Designing a minibinder for ribosomal protein bL21

The target is the large ribosomal subunit protein bL21 from Rickettsia peacockii: MFAVIKAGGKQYKVDRNSIIKVEKIDGELGSKIQFDQVLMIGEYSKPSFIGTPIVKGAVVTAEITNQLKDNKIIVFKKKRRKNYRRKAGHRQELTELKILDITKQ

The starting minibinder is: GHSHYSIKAAYDVYIDVFMFSNELREKGVSKEEALRRLERFRRYLIRKYGKNLGLRRIVEMRVARLRRKIEQ

Co-folded model of the target and the binder:
């Protein structure tokens, strides 16, 4: 069983045991969270349920497995020479999730 | 190349196009910009799936269907 979910303005294709990194969600490691923004759900051998835009009654349950910081380097070039406008090392906070279950009522 | 593909691989092409279509609609870009983004996405899909001739055909079919929708 797979789903397409929307989290933090981004889409993720997931199945059970998928590991994804999303924009930070507050919580301790081991905490369970639910996503109700499910755009598609199905099984590979059967017809899929497609949301209009949300699949009613669909929930994806995940577990927080890590809280991360990631470095993002922004490089600008000016005409005739390189010049950095921003410092390297701006960190984007991410939450690593393990998908536990995909259900539809 | 290869012509055989799994049911999962065919669904993965479908899901990739579905996700792209959603993002395109959400951005609300002009028809011209949408077509430029679709062509870039088609090239990406060919790189990802195109060694398999059956999947390449599915990619081209799905992209063509979305292109027609955009041109409407």

Every structure and outcome described here comes from a model's predictions, and none has been measured experimentally.

1. What does Tyr11Glu/Tyr14Val do to the starting binder? Predicted affinity falls. On the binder's first helix, Tyr11 lies against the target's Phe2 and Tyr44 and hydrogen-bonds to its Lys46 backbone, while Tyr14 rests on target Met40. Glu11 keeps only the Tyr44 contact, and the short Val14 touches nothing consistently. Either loss could matter. The starting design remains the incumbent, the best so far.

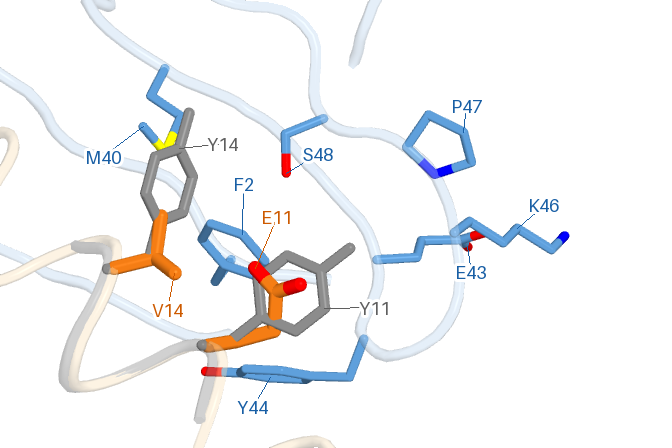
Tyr11Glu/Tyr14Val near target Phe2, Met40, Tyr44 and Lys46, with old side chains gray, new ones orange and target residues blue. In every panel, a dashed line is a polar contact in that particular model; the description keeps to bonds found in a majority of the models.

2. How does Asp12Tyr fare? Predicted affinity drops sharply. The binder's Asp12 forms a salt bridge with Lys13, on a target strand, and with tyrosine there the model cannot place the binder reliably. A bulky, neutral ring probably makes a poor substitute for that paired charge.

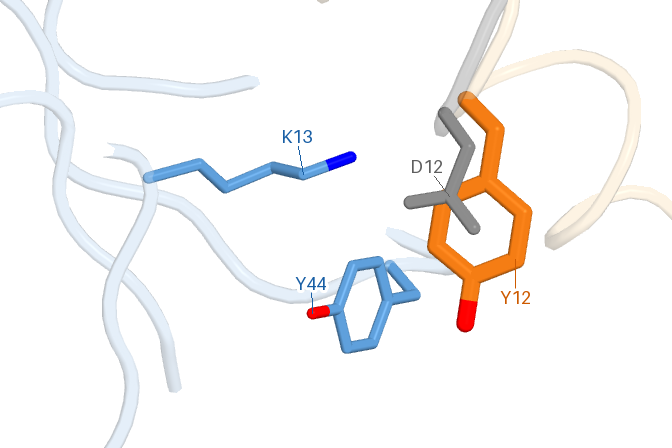
Asp12Tyr beside target Lys13 and Tyr44.

3. What happens with His2Asn/Phe20Leu? Predicted affinity is about the same. Binder position 2 is in a loop and position 20 on the first helix, and neither holds a contact with the target before or after. The incumbent stays.

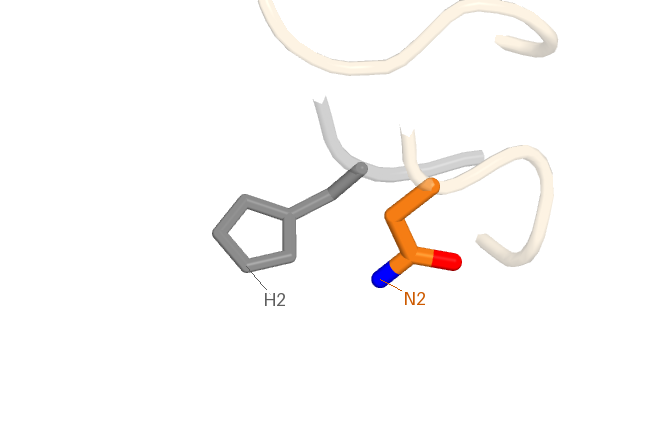
His2Asn, with no target residue near enough to draw.

4. What is the effect of Glu23Met? By the model, binding is about as likely as before. Glutamate and methionine both just graze the target's Gln11, and although the binder's Met19 loses touch with target Tyr12, that appears to cost little. Glu23 is kept.

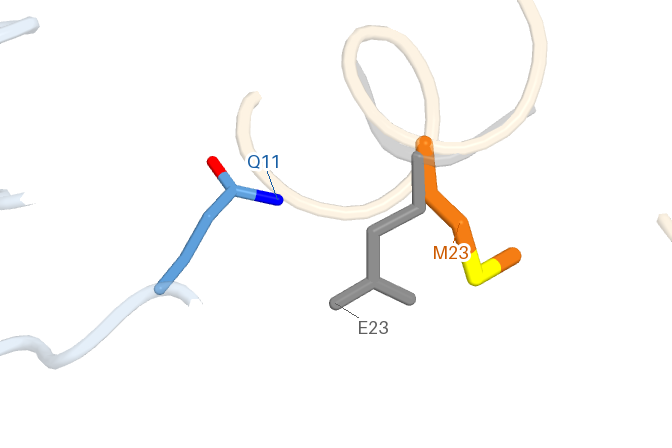
Glu23Met next to target Gln11.

5. How does Tyr14Met compare? Predicted affinity rises, and this mutant becomes the incumbent. Methionine rests on the target's Met40, as tyrosine did. The gains appear nearby, where the binder's Ile7 now meets target Ser45 and its Tyr11 hydrogen-bonds to the Ser45 backbone. A slimmer, flexible hydrophobic side chain may let the helix settle closer to that target loop.

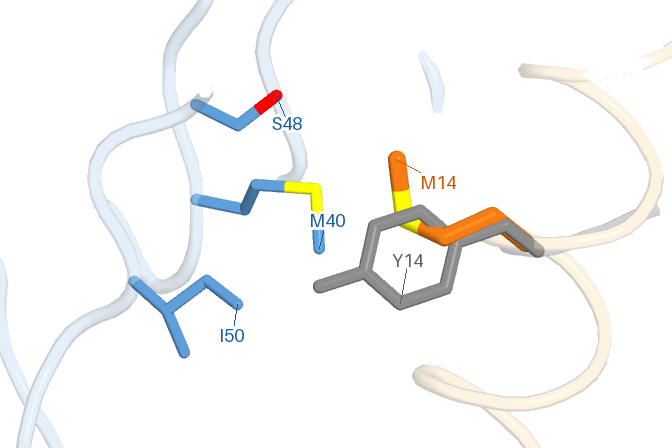
Tyr14Met among target Met40, Ser48 and Ile50.

6. What comes of Met14Trp/Glu26Gln? This mutant is much less likely to bind, by the model. Trp14 reaches the target's Ser48 and Ile50 as well as Met40, but the binder's Tyr11 loses its hydrogen bond to Ser45. Meanwhile, neutral Gln26 only brushes target Lys6, with which Glu26 formed a salt bridge. Either substitution could be responsible, and the wider reach at 14 does not rescue the pair.

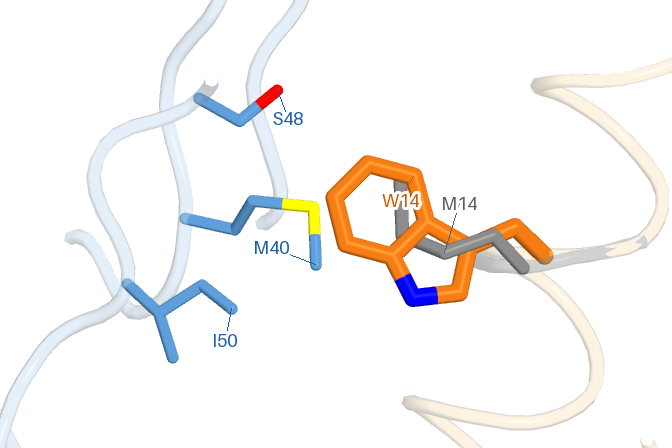
Met14Trp with target Met40, Ser48 and Ile50.

7. What does Asp12Gln/Met19Tyr do? Predicted affinity falls steeply, and no dependable binding arrangement emerges. Gln12 lacks the charge that paired with the target's Lys13. Tyr19 puts a rigid ring where methionine lay against target Val4 and Gln11, with a backbone hydrogen bond to the latter. The two effects cannot be separated.

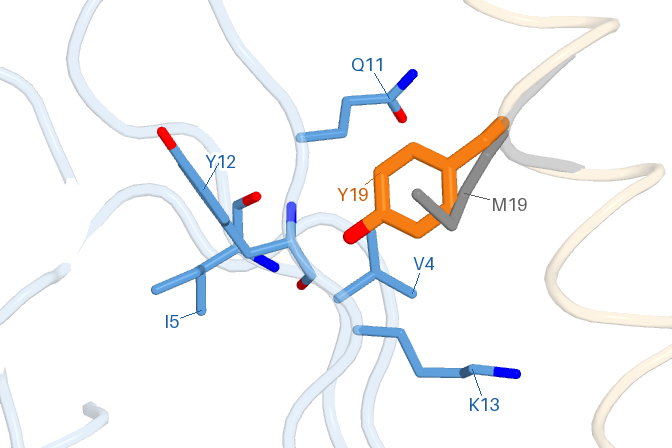
Met19Tyr overlaid on the incumbent's pose, near target Val4, Gln11, Tyr12 and Lys13.

8. How does Met14Gln fare? There is a large fall in predicted affinity. Glutamine only skims the target's Met40, Ser48 and Ile50, and the binder loses both the Ile7 contact and the Tyr11 hydrogen bond to target Ser45. Glutamine is about as long as methionine, so its polar tip is the likely problem on this mostly hydrophobic patch.

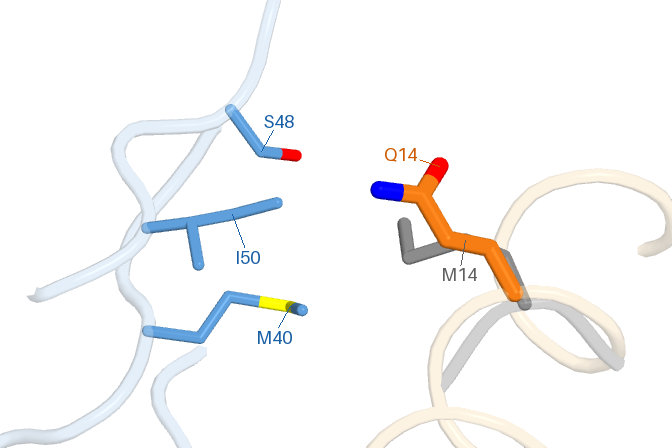
Met14Gln facing target Met40, Ser48 and Ile50.

9. What happens with Tyr11Trp/Lys31Ser? The model rates binding as less likely. Trp11 still meets the target's Phe2 and Tyr44 and adds Ser48, but it hydrogen-bonds to the backbone of Tyr44 in place of Ser45 and Lys46. The binder's Ile7 and Met14 also lose their contacts. Position 31, on the second helix, stays clear of the target, so the larger ring is the likelier cause.

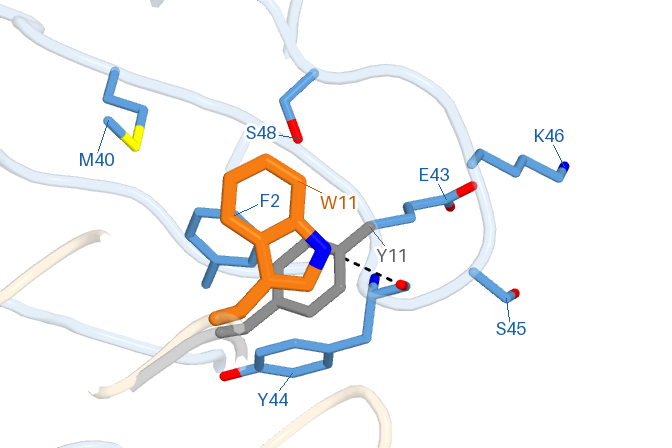
Tyr11Trp near target Phe2, Tyr44, Ser45, Lys46 and Ser48.

10. What is the effect of Ile15Tyr/Glu23Asp? Predicted affinity plunges, and the model is unsure where the binder sits. Ile15 nestles against the target's Phe2 and Lys13, where tyrosine may be too large. In the current incumbent, Glu23 hydrogen-bonds to target Gln11, which the shorter aspartate might not reach. Neither explanation is tested alone here.

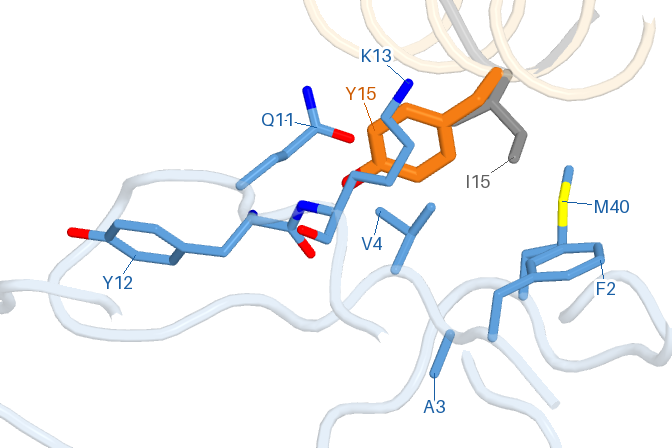
Ile15Tyr overlaid on the incumbent's pose, near target Phe2, Val4 and Lys13.

11. How does Ile15Glu compare? Binding becomes far less likely, by the model. The binder adopts a different pose, in which Glu15 has no lasting contact with the target. An acid might seem a natural partner for target Lys13, but this site appears to need a hydrophobic group against Phe2 and the lysine's carbon chain.

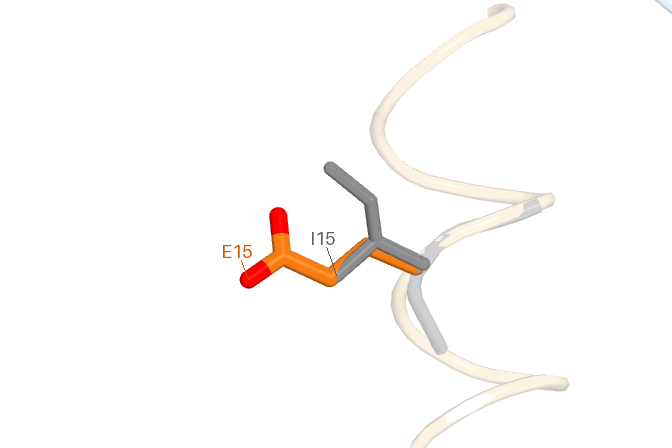
Ile15Glu with the old binder overlaid on the mutant's pose and no target residue near enough to draw.

12. What comes of Ile15Met/Phe18Tyr? Predicted affinity is much lower, with no trustworthy placement of the binder. Its Phe18 normally sits among the target's Val4, Leu39, Met40 and Ile50, a hydrophobic cluster that may not welcome a hydroxyl. Met15 remains hydrophobic but lacks the branched shape that fitted against target Phe2. Either could upset the fit.

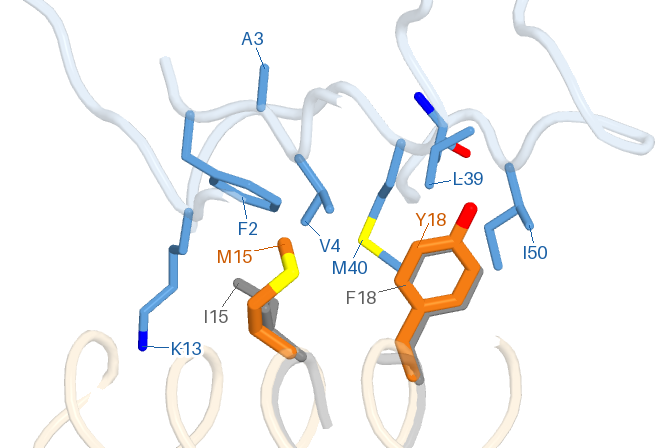
Ile15Met/Phe18Tyr overlaid on the incumbent's pose, among target Phe2, Val4, Lys13, Leu39, Met40 and Ile50.

13. What does Phe18Thr/Glu23Tyr do? By the model, this mutant is far less likely to bind, and its position on the target is uncertain. Threonine is probably too small and polar to cover the cluster around target Leu39, while Tyr23 replaces the hydrogen-bond partner of target Gln11. Since methionine at 23 changed little earlier, suspicion falls more on Thr18.

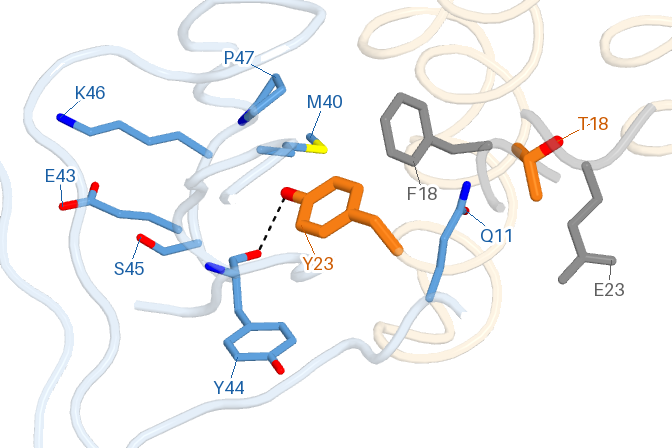
Phe18Thr/Glu23Tyr with target Gln11, Met40, Tyr44 and nearby loop residues.

14. How does Tyr11Trp/Met14Tyr fare? Predicted affinity declines. Trp11 again hydrogen-bonds to the target's Tyr44 backbone and touches Ser48, this time losing Phe2, while Tyr14 meets target Met40 and Ile50. The binder's Ile7 leaves Ser45, and its Asp16 loses a salt bridge to target Lys13. Two larger rings on neighboring turns may nudge the helix out of position.

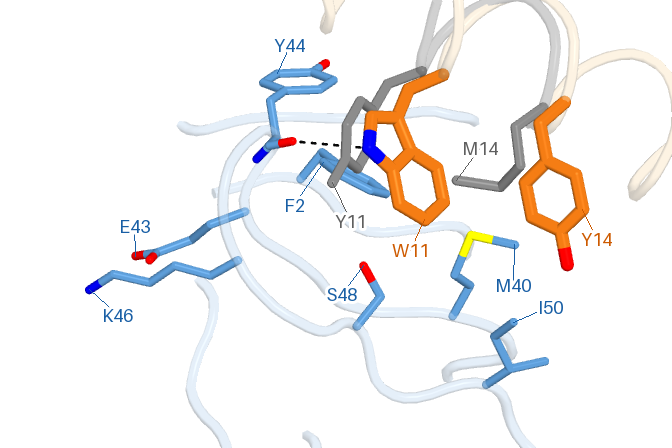
Tyr11Trp/Met14Tyr near target Phe2, Met40, Tyr44, Ser48 and Ile50.

15. What happens with Lys8Gln/Phe18Tyr? Predicted affinity falls a long way. Gln8 lies against the target's Tyr44 just as lysine did. Tyr18 gains a hydrogen bond to the target's Leu39 backbone and keeps Leu39, Met40 and Ile50, but loses Val4, and the binder's Tyr11 loses its hydrogen bond to Ser45. The hydroxyl may shift the ring, though a cost from Gln8 cannot be excluded.

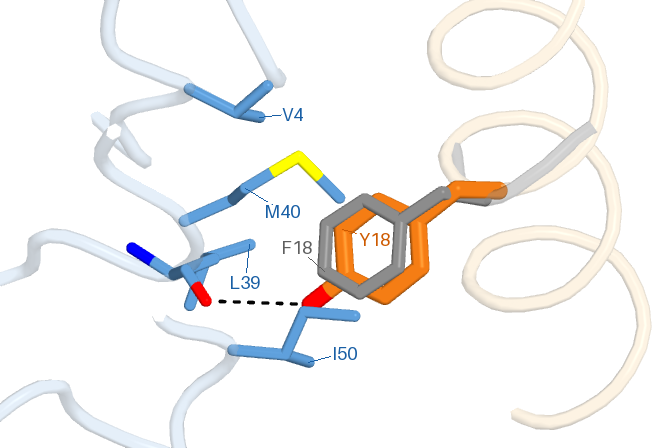
Phe18Tyr among target Val4, Leu39, Met40 and Ile50.

16. What is the effect of Met14Leu/Phe18Met? The model finds binding much less likely and settles on no reliable pose. Both replaced residues touched the target's Met40, and both replacements are hydrophobic, so hydrophobicity alone seems insufficient. Leucine's branch, the loss of the flat ring at 18, or both may spoil the fit.

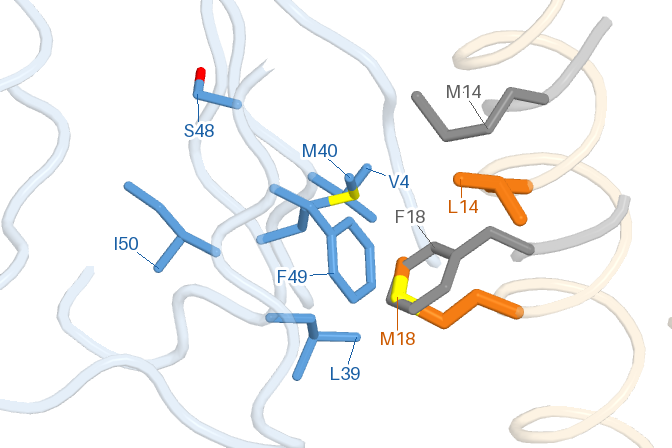
Met14Leu/Phe18Met near target Val4, Leu39, Met40 and Ile50.

17. How does Tyr11Val/Glu26Trp compare? Predicted affinity rises, making this mutant the incumbent. Val11 keeps the target's Phe2 and Tyr44 but gives up the backbone hydrogen bonds to Ser45 and Lys46. Trp26 trades the salt bridge with target Lys6 for a broad contact across Lys6, Gln11 and Leu39. Elsewhere on the binder, Ile7 leaves Ser45, Asp16 loses its salt bridge, and Lys8 comes near the like-charged target Lys13. The surface covered by tryptophan plausibly outweighs these losses, but neither substitution is tried alone.

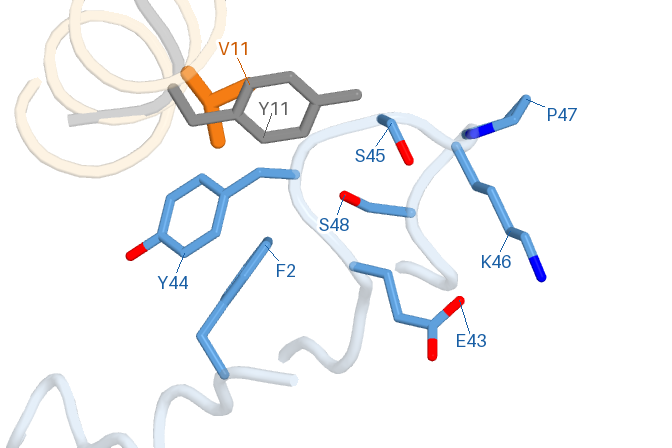
Tyr11Val beside target Phe2, Tyr44, Ser45 and Lys46.

18. What comes of Phe18Asp? Predicted affinity drops heavily, and the binder has no well-defined placement. Aspartate removes the ring and offers a small, charged group to the target's Val4, Leu39, Met40 and Ile50. Burying that charge among hydrophobic side chains is probably costly.

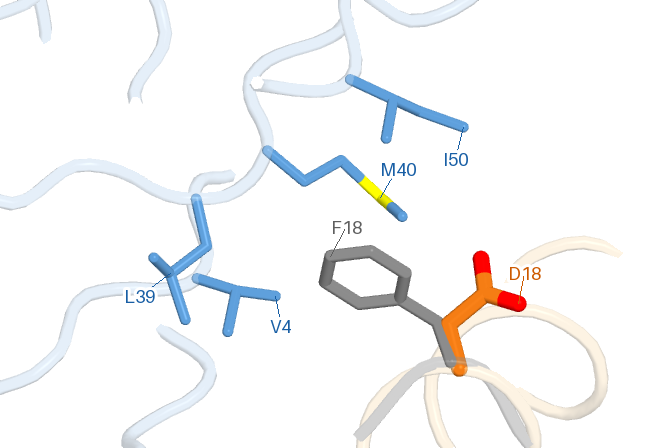
Phe18Asp overlaid on the incumbent's pose, among target Val4, Leu39, Met40 and Ile50.

19. What does Ile15Glu do in this incumbent? It is far less likely to bind, by the model, which cannot dock it with any certainty. Glutamate again replaces the hydrophobic contact with the target's Phe2 and Lys13, and having Val11 and Trp26 on the binder does not appear to compensate.

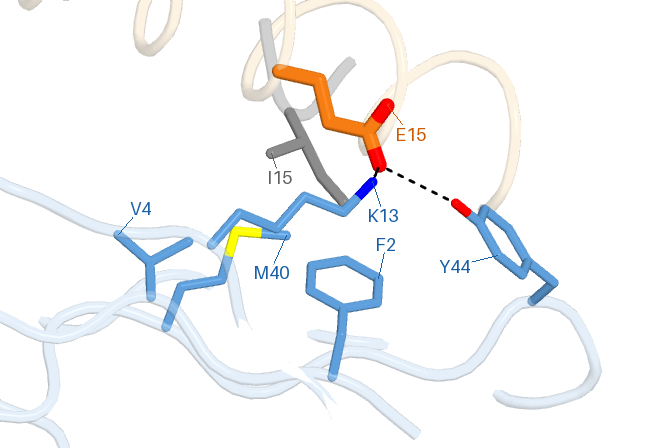
Ile15Glu near target Phe2, Val4, Lys13, Met40 and Tyr44.

The best design overall is mutant 17, which carries Tyr11Val/Tyr14Met/Glu26Trp. Its interface is modelled with confidence, and its predicted affinity is far above that of the starting binder.

Its sequence is: GHSHYSIKAAVDVMIDVFMFSNELRWKGVSKEEALRRLERFRRYLIRKYGKNLGLRRIVEMRVARLRRKIEQ

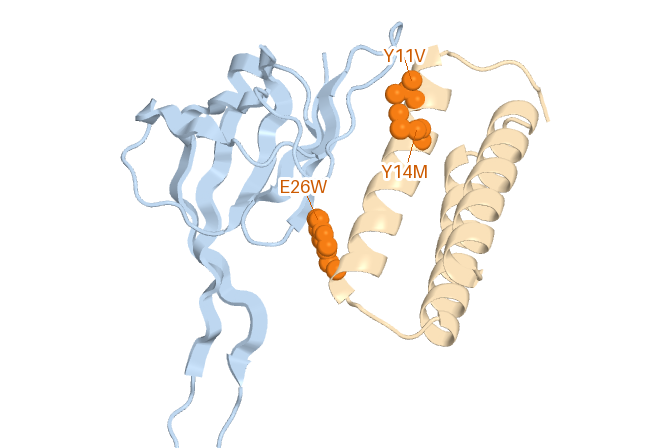
The whole final complex, with the target pale blue, the binder pale orange and the side chains that differ from the start as orange spheres.

For this target, the predictions favor a helix that lays well-fitted hydrophobic side chains across the strands. At its center, binder Phe18 covers target Val4, Leu39, Met40 and Ile50, and Ile15 meets Phe2 and Lys13. Every mutant altering either has much lower predicted affinity, although only the acidic replacements were tried alone. Binder position 14 favors methionine against target Met40 over tyrosine or glutamine, and Met19 adds contact with target Val4, Gln11 and Tyr12.

Around that core, the predictions favor keeping binder Asp12 paired with target Lys13, and the best design has Asn22 and Glu23 hydrogen-bonding to target Gln11. At the ends of the interface, they favor the combination of a compact Val11 against target Phe2 and Tyr44 with a broad Trp26 over target Lys6, Gln11 and Leu39. They argue against charge at binder positions 15 and 18, a polar tip at 14 and loss of the acid at 12. With less certainty, they also disfavor tryptophan at 11 or 14 and tyrosine at 18, even where these bring new contacts.